# A nanobody paratope against a NifU family protein

The target is a NifU family protein from Actinomycetota, possibly one domain of a longer chain. Proteins of this family are generally linked to iron–sulfur cluster assembly.

Target sequence: MSGRRQPDIESVVSALHPFSSGLEADGYTLQVGLADGEGLCVEIVAGPEACEDCLIPKEMFTQMIVSTLDSKGLAFERVTLVYPNDRN

The binder is a nanobody, numbered sequentially along the chain shown rather than by an antibody scheme.

Starting nanobody: QVQLQESGGGLVQAGGSLRLSCAASGSFSYIILMGWYRQAPGKQRELVAAILDDGGTHYANSVKGRFTISRDNAANTVYLQMNSLKPEDTAVYYCNVFVLDDGGSYYQYWGQGTQVTVSS

A model of the two together, with the target as the first chain:
């Protein structure tokens, strides 16, 4: 269990804004949700004109998200990134 | 505050090779991801290859085995070695980077693009 202060969603949204801004240019929306046990869910939602071949691989993007949050003191015990094409 | 300088594009016959370079300069702490995208006329842009600061790489299926991405972290430069080129590789190639700026925030920057034309 982490003894750190609990991050709020506004701080997370602010920290991830550069990613969400770039995604919006490609037709995607970044959505965040806090989960029980200090988890973070980041979902990438495709709009009607989303650029299907533009997304960074999920594993790489997850590493970038985790690194960004750590650098700002917003670390989570678990980060789950959900892509539009995760429906296997 | 980041400038990207792309080079190495041009005209080449099918089966040939080209090497693209992109150097980043400006005010930043480090670059977490460098990559190459391409856009052919009338098509959406697509990710070609990407490389993380730890050396992890990704390639589009259409270029696997023919293209190699690498980076020189000391020079803040990314390279794309393109071998066995095909006419369908014809596109404008854009350098893309995600950087940590001096204020602790990550930003995305794009190059102006370099034309690659592969004649049949």
């Amino acid at each position: 269990m982490s003894g750190r202060r609990q991050p709020d969603i506004e701080s997370v949204v602010s920290a991830l804004h550069p990613f969400s801004s770039g995604l919006e240019a490609d037709g995607y929306t970044l959505q965040v949700g806090l989960a029980d046990g200090e988890g973070l869910c980041v979902e990438i939602v495709a709009g009607p004109e989303a650029c299907e071949d533009c997304l960074i691989p999920k594993e790489m993007f997850t590493q970038m998200i985790v690194s960004t949050l750590d650098s700002k003191g917003l670390a989570f015990e678990r980060v789950t990134l959900v892509y539009p094409n995760d429906r296997n | 505050q980041v400038q990207l300088q792309e080079s190495g594009g041009g005209l080449v016959q099918a089966g040939g090779s080209l090497r693209l370079s992109c150097a980043a300069s400006g005010s930043f702490s480090y670059i977490i991801l460098m990559g190459w995208y391409r856009q052919a006329p009338g098509k959406q842009r697509e990710l070609v290859a990407a490389i993380l600061d730890d050396g992890g790489t990704h390639y589009a299926n259409s270029v696997k085995g023919r293209f190699t991405i690498s980076r020189d972290n000391a020079a803040n430069t990314v390279y794309l070695q393109m071998n066995s080129l095909k006419p369908e590789d014809t596109a404008v190639y854009y350098c893309n980077v995600f950087v940590l700026d001096d204020g602790g925030s990550y930003y995305q920057y794009w190059g102006q693009g370099t034309q690659v034309t592969v004649s049949s």

The structures here are predicted, and every change in binding comes from a computational model's judgement of those predicted interfaces; nothing is measured.

The site on the target combines helical residues, among them P18, F19, M60, M64, T68 and K72, with a loop running from E49 to P57. It is largely hydrophobic, with charges at D26, E59, K72 and the acidic loop. In the starting complex, binder L33 and F98 sit against target I56 and M64, while binder A50, L52 and H58 cover target M60. Binder Y106 lies on target F19, S67 and T68. At the framework edge, binder R45 forms a salt bridge with target D26, and binder L47 pairs backbone to backbone with target D53. Each candidate below is compared with the reference, the best design so far.

## CDR1 and the outer CDR3 loop

The first candidate carries I32Q and Q108H. For this pair, predicted binding to the target is lower, and the reference stays. Binder Q32 still lies on target M64, and H108 gains a side-chain hydrogen bond to the backbone of target C54. The whole pose shifts, however, and binder Y37 and Q44 lose their packing on target C54 and C51. The new bond probably does not repay those losses, though the two mutations cannot be separated.

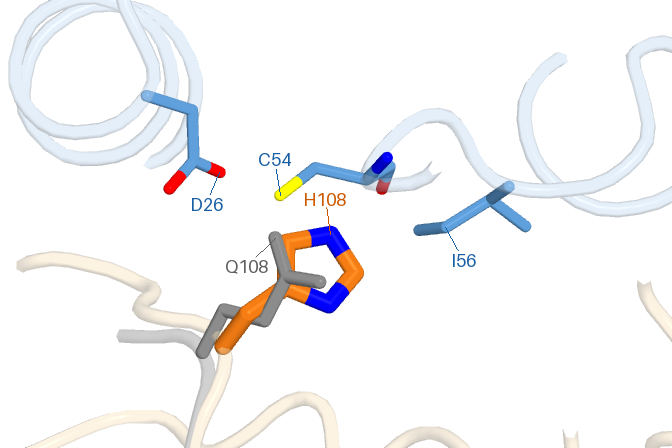
Close-up of Q108H near target D26, C54 and I56, with the old side chain gray, the new one orange, the target's residues blue, and the old binder laid onto the new pose. In every panel, a dashed line is a polar contact in that particular model; only those that persist from model to model count as bonds in the text.

The next candidate combines A50N, D54F, F98L and S105A. Against the target, it is predicted to perform far worse than the reference, which is kept. In the reference, binder A50 packs on target M60, F98 on F19, I56 and M64, and S105 hydrogen-bonds to K72. The model finds no trustworthy placement for the variant, so its new contacts are unknown. N50 would bring a polar group to a hydrophobic spot, a plausible but unproven contributor.

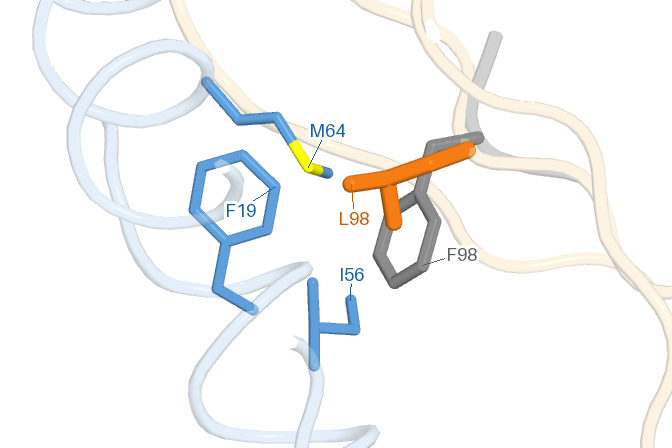
Close-up of F98L near target F19, I56 and M64, with the variant laid onto the earlier design's pose.

L52G, G104L and Y107W come together on the target: a probable impairment, by the model's estimate, and the reference is unchanged. Binder L52 packs on target M60, whereas G52 hardly reaches it. Binder W107 keeps the contact of Y107 with target P18, and L104 is as marginal beside target S71 and K72 as G104 was. The loss of the leucine side chain is the likeliest cause.

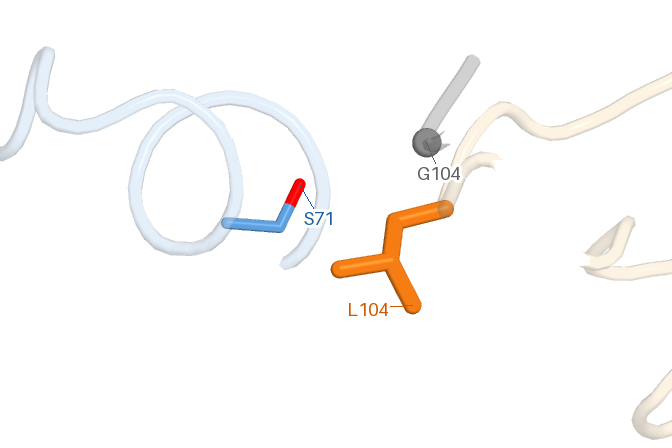
Close-up of G104L near target S71.

Mutant D54E, G104K, S105F, Y107R follows; predicted target binding is diminished, and the reference remains in place. The pose moves. Binder F105 trades a hydrogen bond to target K72 for packing on target P18 and S21, while R107 no longer holds P18. Binder Y106 and Q108 find new hydrogen bonds, but the framework contacts of Y37 and Q44 with the cysteine loop disappear. The gains seem not to compensate, and no single mutation can be blamed.

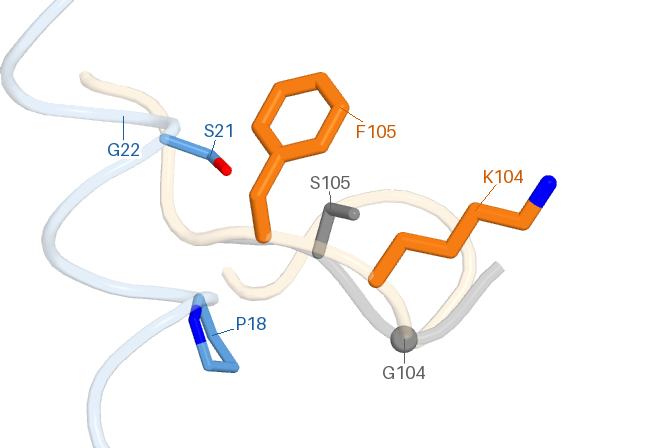
Close-up of S105F and G104K near target P18, S21 and G22, with the old binder laid onto the new pose.

## The hydrophobic centre

The variant with Y30R, L33I, G56S and Y106R will, according to the model, lose much of its affinity for the target; the reference is retained. Binder L33 and Y106 both make real contacts beforehand, L33 with target I56 and M64, Y106 with F19, S67 and T68. Y30 makes none, and G56 only grazes M60. The variant's complex cannot be placed reliably. Exchanging the aromatic Y106 for a charged arginine may contribute, but the group is not resolved.

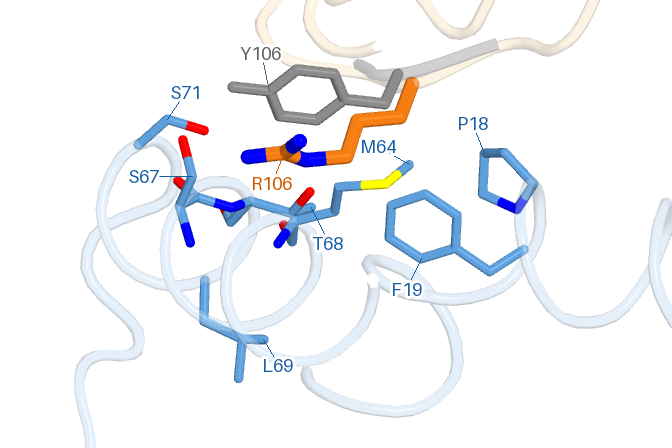
Close-up of Y106R near target P18, F19, M64, S67, T68, L69 and S71, with the variant laid onto the earlier design's pose.

For I32L, L33M, L52W and Y106N, predicted binding to the target is far lower, and the reference holds. These positions cover target M60, M64, I56 and the F19–T68 patch in the reference. No dependable pose emerges for the variant. Three of the replacements remain hydrophobic, so polarity alone cannot explain the result; N106 does give up an aromatic ring, which may matter.

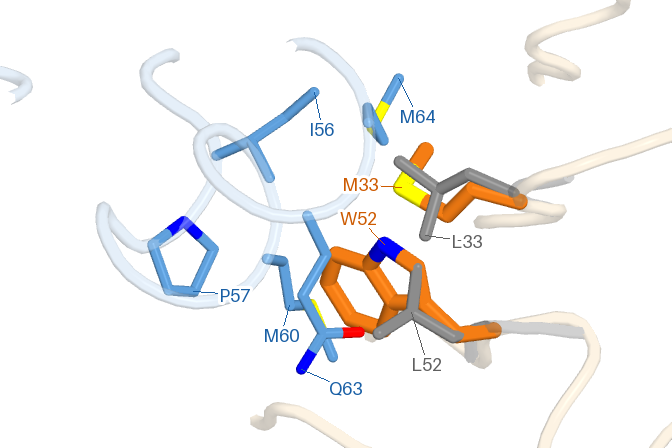
Close-up of L52W and L33M near target I56, P57, M60, Q63 and M64, with the variant laid onto the earlier design's pose.

Another candidate brings A50L, L52M, F98L and Y107W. Against the target, it is predicted to perform far worse than the reference, which is not replaced. Every new side chain is hydrophobic, and the old ones pack on target M60, F19, I56, M64 and P18. Again the predicted placement is too uncertain to read. L98 lacks the aromatic ring of F98, a possible factor, but the contacts do not settle which mutation matters.

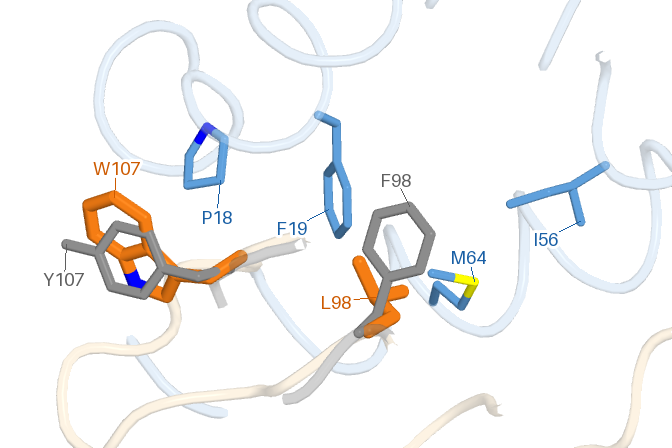
Close-up of F98L and Y107W near target P18, F19, I56 and M64, with the variant laid onto the earlier design's pose.

L33P, A50S and G56P on the target: a probable and large impairment in the model's view, with the reference kept. Binder L33 and A50 normally pack on target I56, M60 and M64. The variant yields no pose worth interpreting. Two prolines restrict the backbone of the binding loops, which plausibly disturbs them, although A50S also adds polarity beside M60.

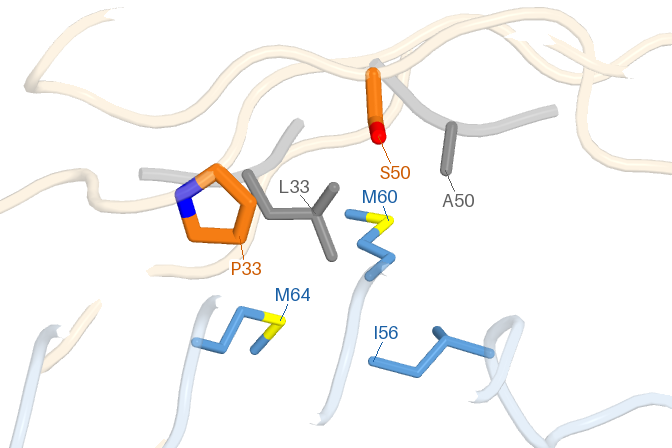
Close-up of L33P and A50S near target I56, M60 and M64.

Mutant T57N, F98V is next; predicted target binding is strongly diminished, and the reference stands. Here the pose is readable. Binder N57 touches target M60 as lightly as T57 did, but V98 keeps only M64 of the three residues that F98 covered, losing F19 and I56. Binder L33 also loses I56, and S105 its bond to K72. The smaller side chain at 98 is the likely main cause.

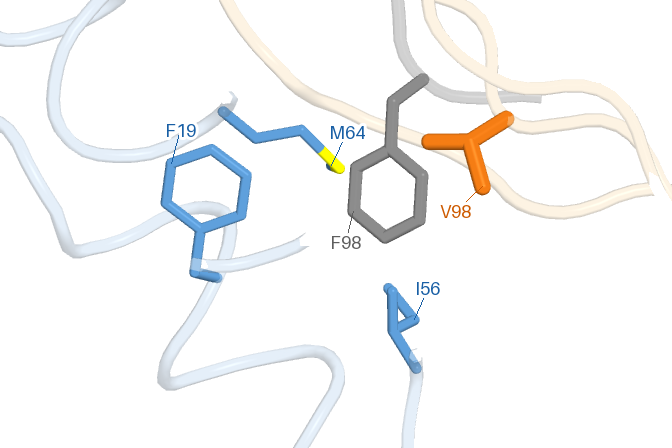
Close-up of F98V near target F19, I56 and M64.

## The CDR2 rim and the CDR3 flank

The variant with H58Y, L100E and Y106H will, as predicted, gain affinity for the target, and it becomes the reference. Binder Y58 packs on target P57 and M60 just as H58 did, and E100 only brushes S71. Binder H106 gives up S67 but keeps F19 and T68 and adds a hydrogen bond to T68. Histidine is both aromatic and polar, which probably suits this mixed patch, though the credit is shared among three mutations.

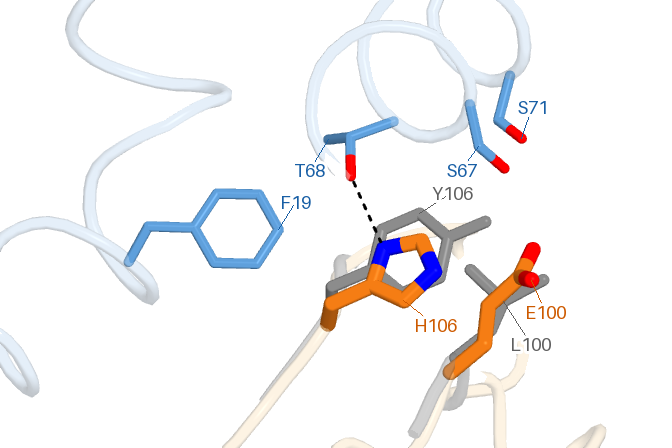
Close-up of Y106H and L100E near target F19, S67, T68 and S71.

On that background come G56L and Q108W. For this pair, predicted binding to the target is higher, and the candidate is the new reference. Binder L56 packs on target E59 and M60, where G56 barely reached. Binder W108 packs on I56 and M64, and its side chain hydrogen-bonds to the backbone of P18; Q108 had only a faint contact with G22. Binder I32, L33 and F98 each lose a contact, but the added hydrophobic surface probably outweighs this.

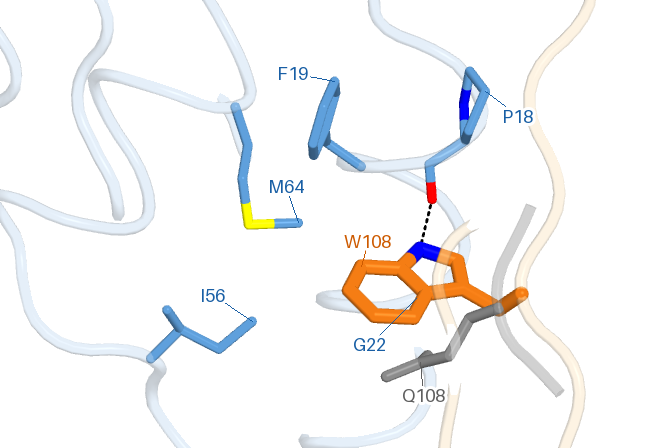
Close-up of Q108W near target P18, F19, G22, I56 and M64.

Y30S, L33F, D54T and D102L are added next. Against the target, the variant is predicted to perform better than the reference and takes its place. Binder F33 covers target I56 as well as the M60 and M64 that L33 held. Binder T54 hydrogen-bonds to Q63, while S30 drops a slight contact with S67 and L102 touches nothing. Y37 loses its hydrogen bond to C54. The larger aromatic at 33 plausibly helps, but its share is not isolated.

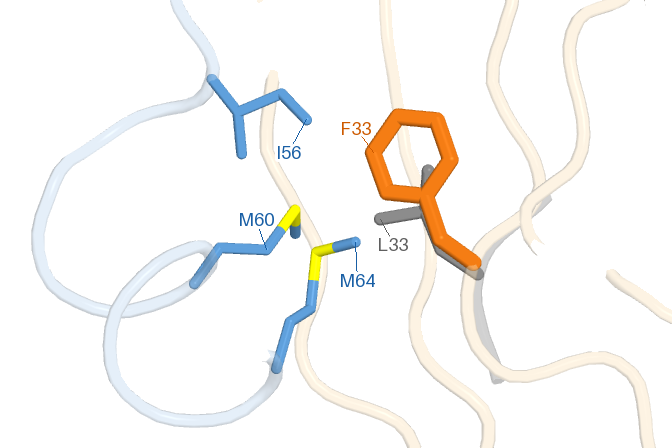
Close-up of L33F near target I56, M60 and M64.

## Tolerance at CDR2 and CDR3

I51R, L52F and F98M on the target: a probable and severe impairment by computation, so the reference is kept. Binder F52 retains all of L52's contacts with target M60, Q63 and M64, and R51 grazes M60 as I51 did. M98 loses P18 but holds F19 and M64. These small changes do not account for so large a drop; a charge introduced beside hydrophobic M60 is one possible reason.

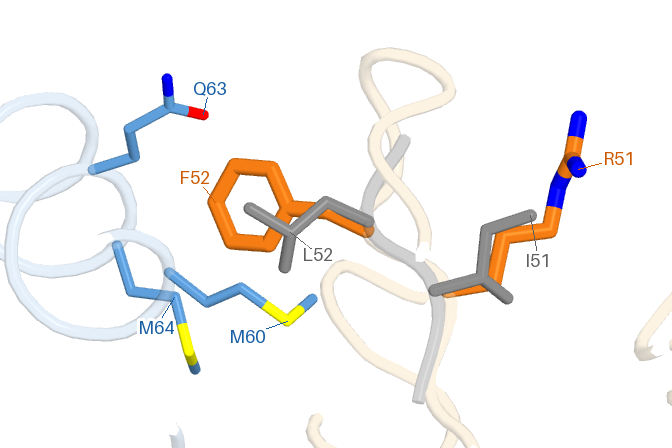
Close-up of L52F and I51R near target M60, Q63 and M64.

Mutant Y58F, G104D comes next; predicted target binding is preserved, about level with the reference, which is not replaced. Binder F58 packs on target P57 as Y58 did, and D104 keeps the backbone hydrogen bond to K72. The unchanged contacts fit the result, and suggest that the hydroxyl of Y58 adds little.

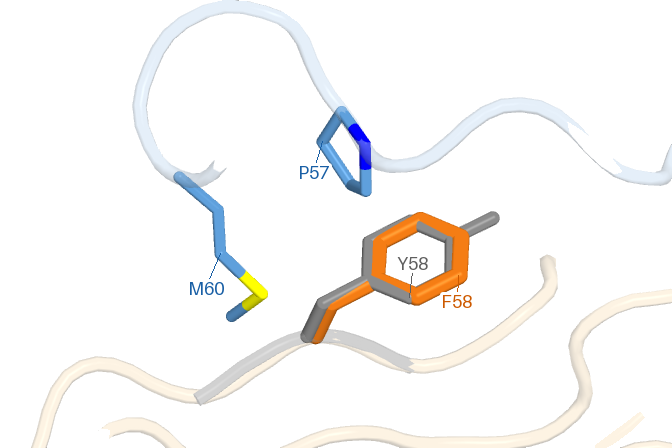
Close-up of Y58F near target P57 and M60.

The variant with Y58W and F98Y will, by prediction, keep roughly the affinity of the reference, which again stays. Binder W58 still packs on target P57. Y98 leaves P18 but retains F19 and M64 and gains a hydrogen bond to T68, while W108 also packs on P18. Both positions keep an aromatic ring, which probably explains the tolerance.

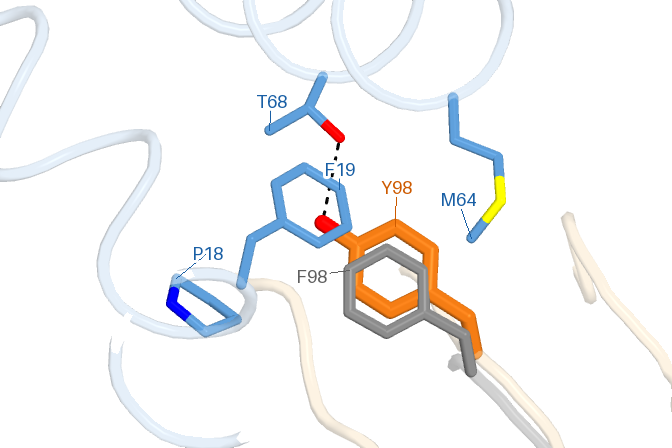
Close-up of F98Y near target P18, F19, M64 and T68.

F33L, L56F, Y58H and H106R form the following candidate. Predicted binding to the target is lower, and the reference is unchanged. Binder L33 loses target I56, while F56 and H58 keep their predecessors' contacts. R106 hydrogen-bonds to S67 and T68 but no longer packs on P18. The bonds of T54 to Q63 and of G104 to K72 also vanish. Less aromatic coverage at 33 and 106 is a reasonable explanation, not a proven one.

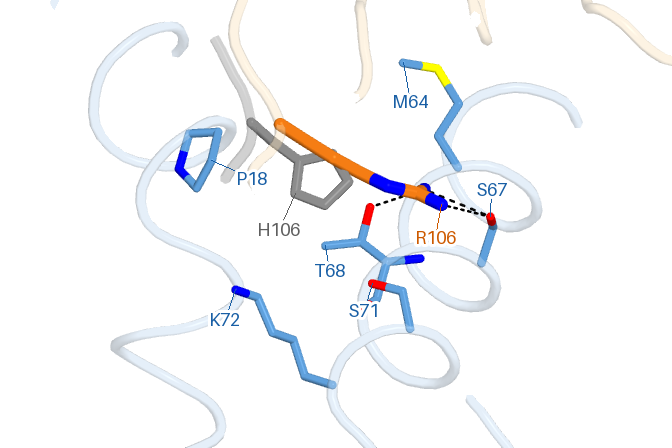
Close-up of H106R near target P18, M64, S67, T68, S71 and K72.

With Y58H and W108Q, the variant is predicted to perform worse against the target than the reference, which is retained. Binder H58 packs on target P57 and adds M60, so its own contacts do not suffer. Q108, however, only skims P18 and G22, where W108 packed on F19, I56 and M64 and bonded to P18. Losing that large aromatic side chain is the likely cause.

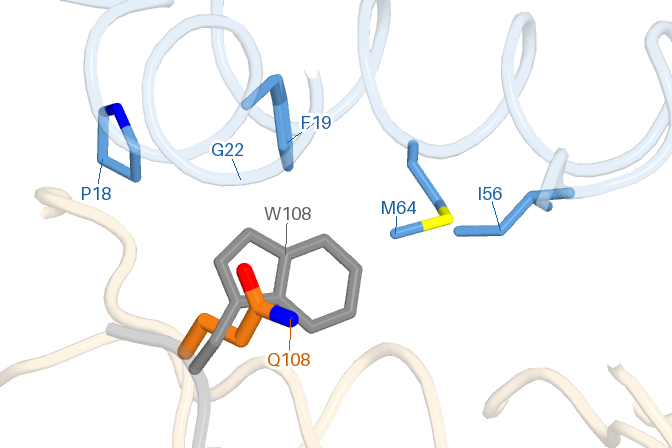
Close-up of W108Q near target P18, F19, G22, I56 and M64.

The best design overall is therefore the one that introduced Y30S, L33F, D54T and D102L on top of the earlier accepted mutations. It is predicted to bind far better than the starting nanobody.

Best nanobody: QVQLQESGGGLVQAGGSLRLSCAASGSFSSIIFMGWYRQAPGKQRELVAAILDTGLTYYANSVKGRFTISRDNAANTVYLQMNSLKPEDTAVYYCNVFVEDLGGSHYWYWGQGTQVTVSS

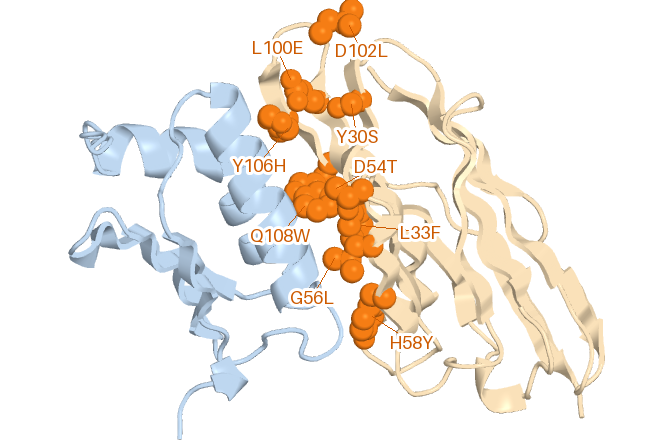
The whole final complex, with the target pale blue, the binder pale orange, and the side chains that differ from the start shown as orange spheres.

## What this target wants from a binder

The predictions favor a broad hydrophobic and largely aromatic surface over target F19, I56, M60 and M64. Binder position 98 appears to need an aromatic ring: F and Y are both compatible with strong predicted binding, while V, L and M occur only in candidates that fall far behind. Position 108 favors W, which fills space and bonds to the P18 backbone; Q there leaves most of that surface uncovered. Position 33 favors F, which spans I56, M60 and M64.

In CDR2, a leucine at 52 suits M60, and removing its side chain looks costly. L56 adds useful contact with E59 and M60, and T54 can bond to Q63, though neither benefit is isolated. Position 58 accepts Y, F or W against P57. At 106, H combines ring and polarity beside F19 and T68; R and N appear only in losing groups.

The framework contacts, including R45 with D26 and L47 with D53, persist in the best design but are never mutated, so their value is untested. The predictions advise against shrinking the central side chains, placing charge near M60, or putting proline in the loops, with the caution that most of these changes are tried in company.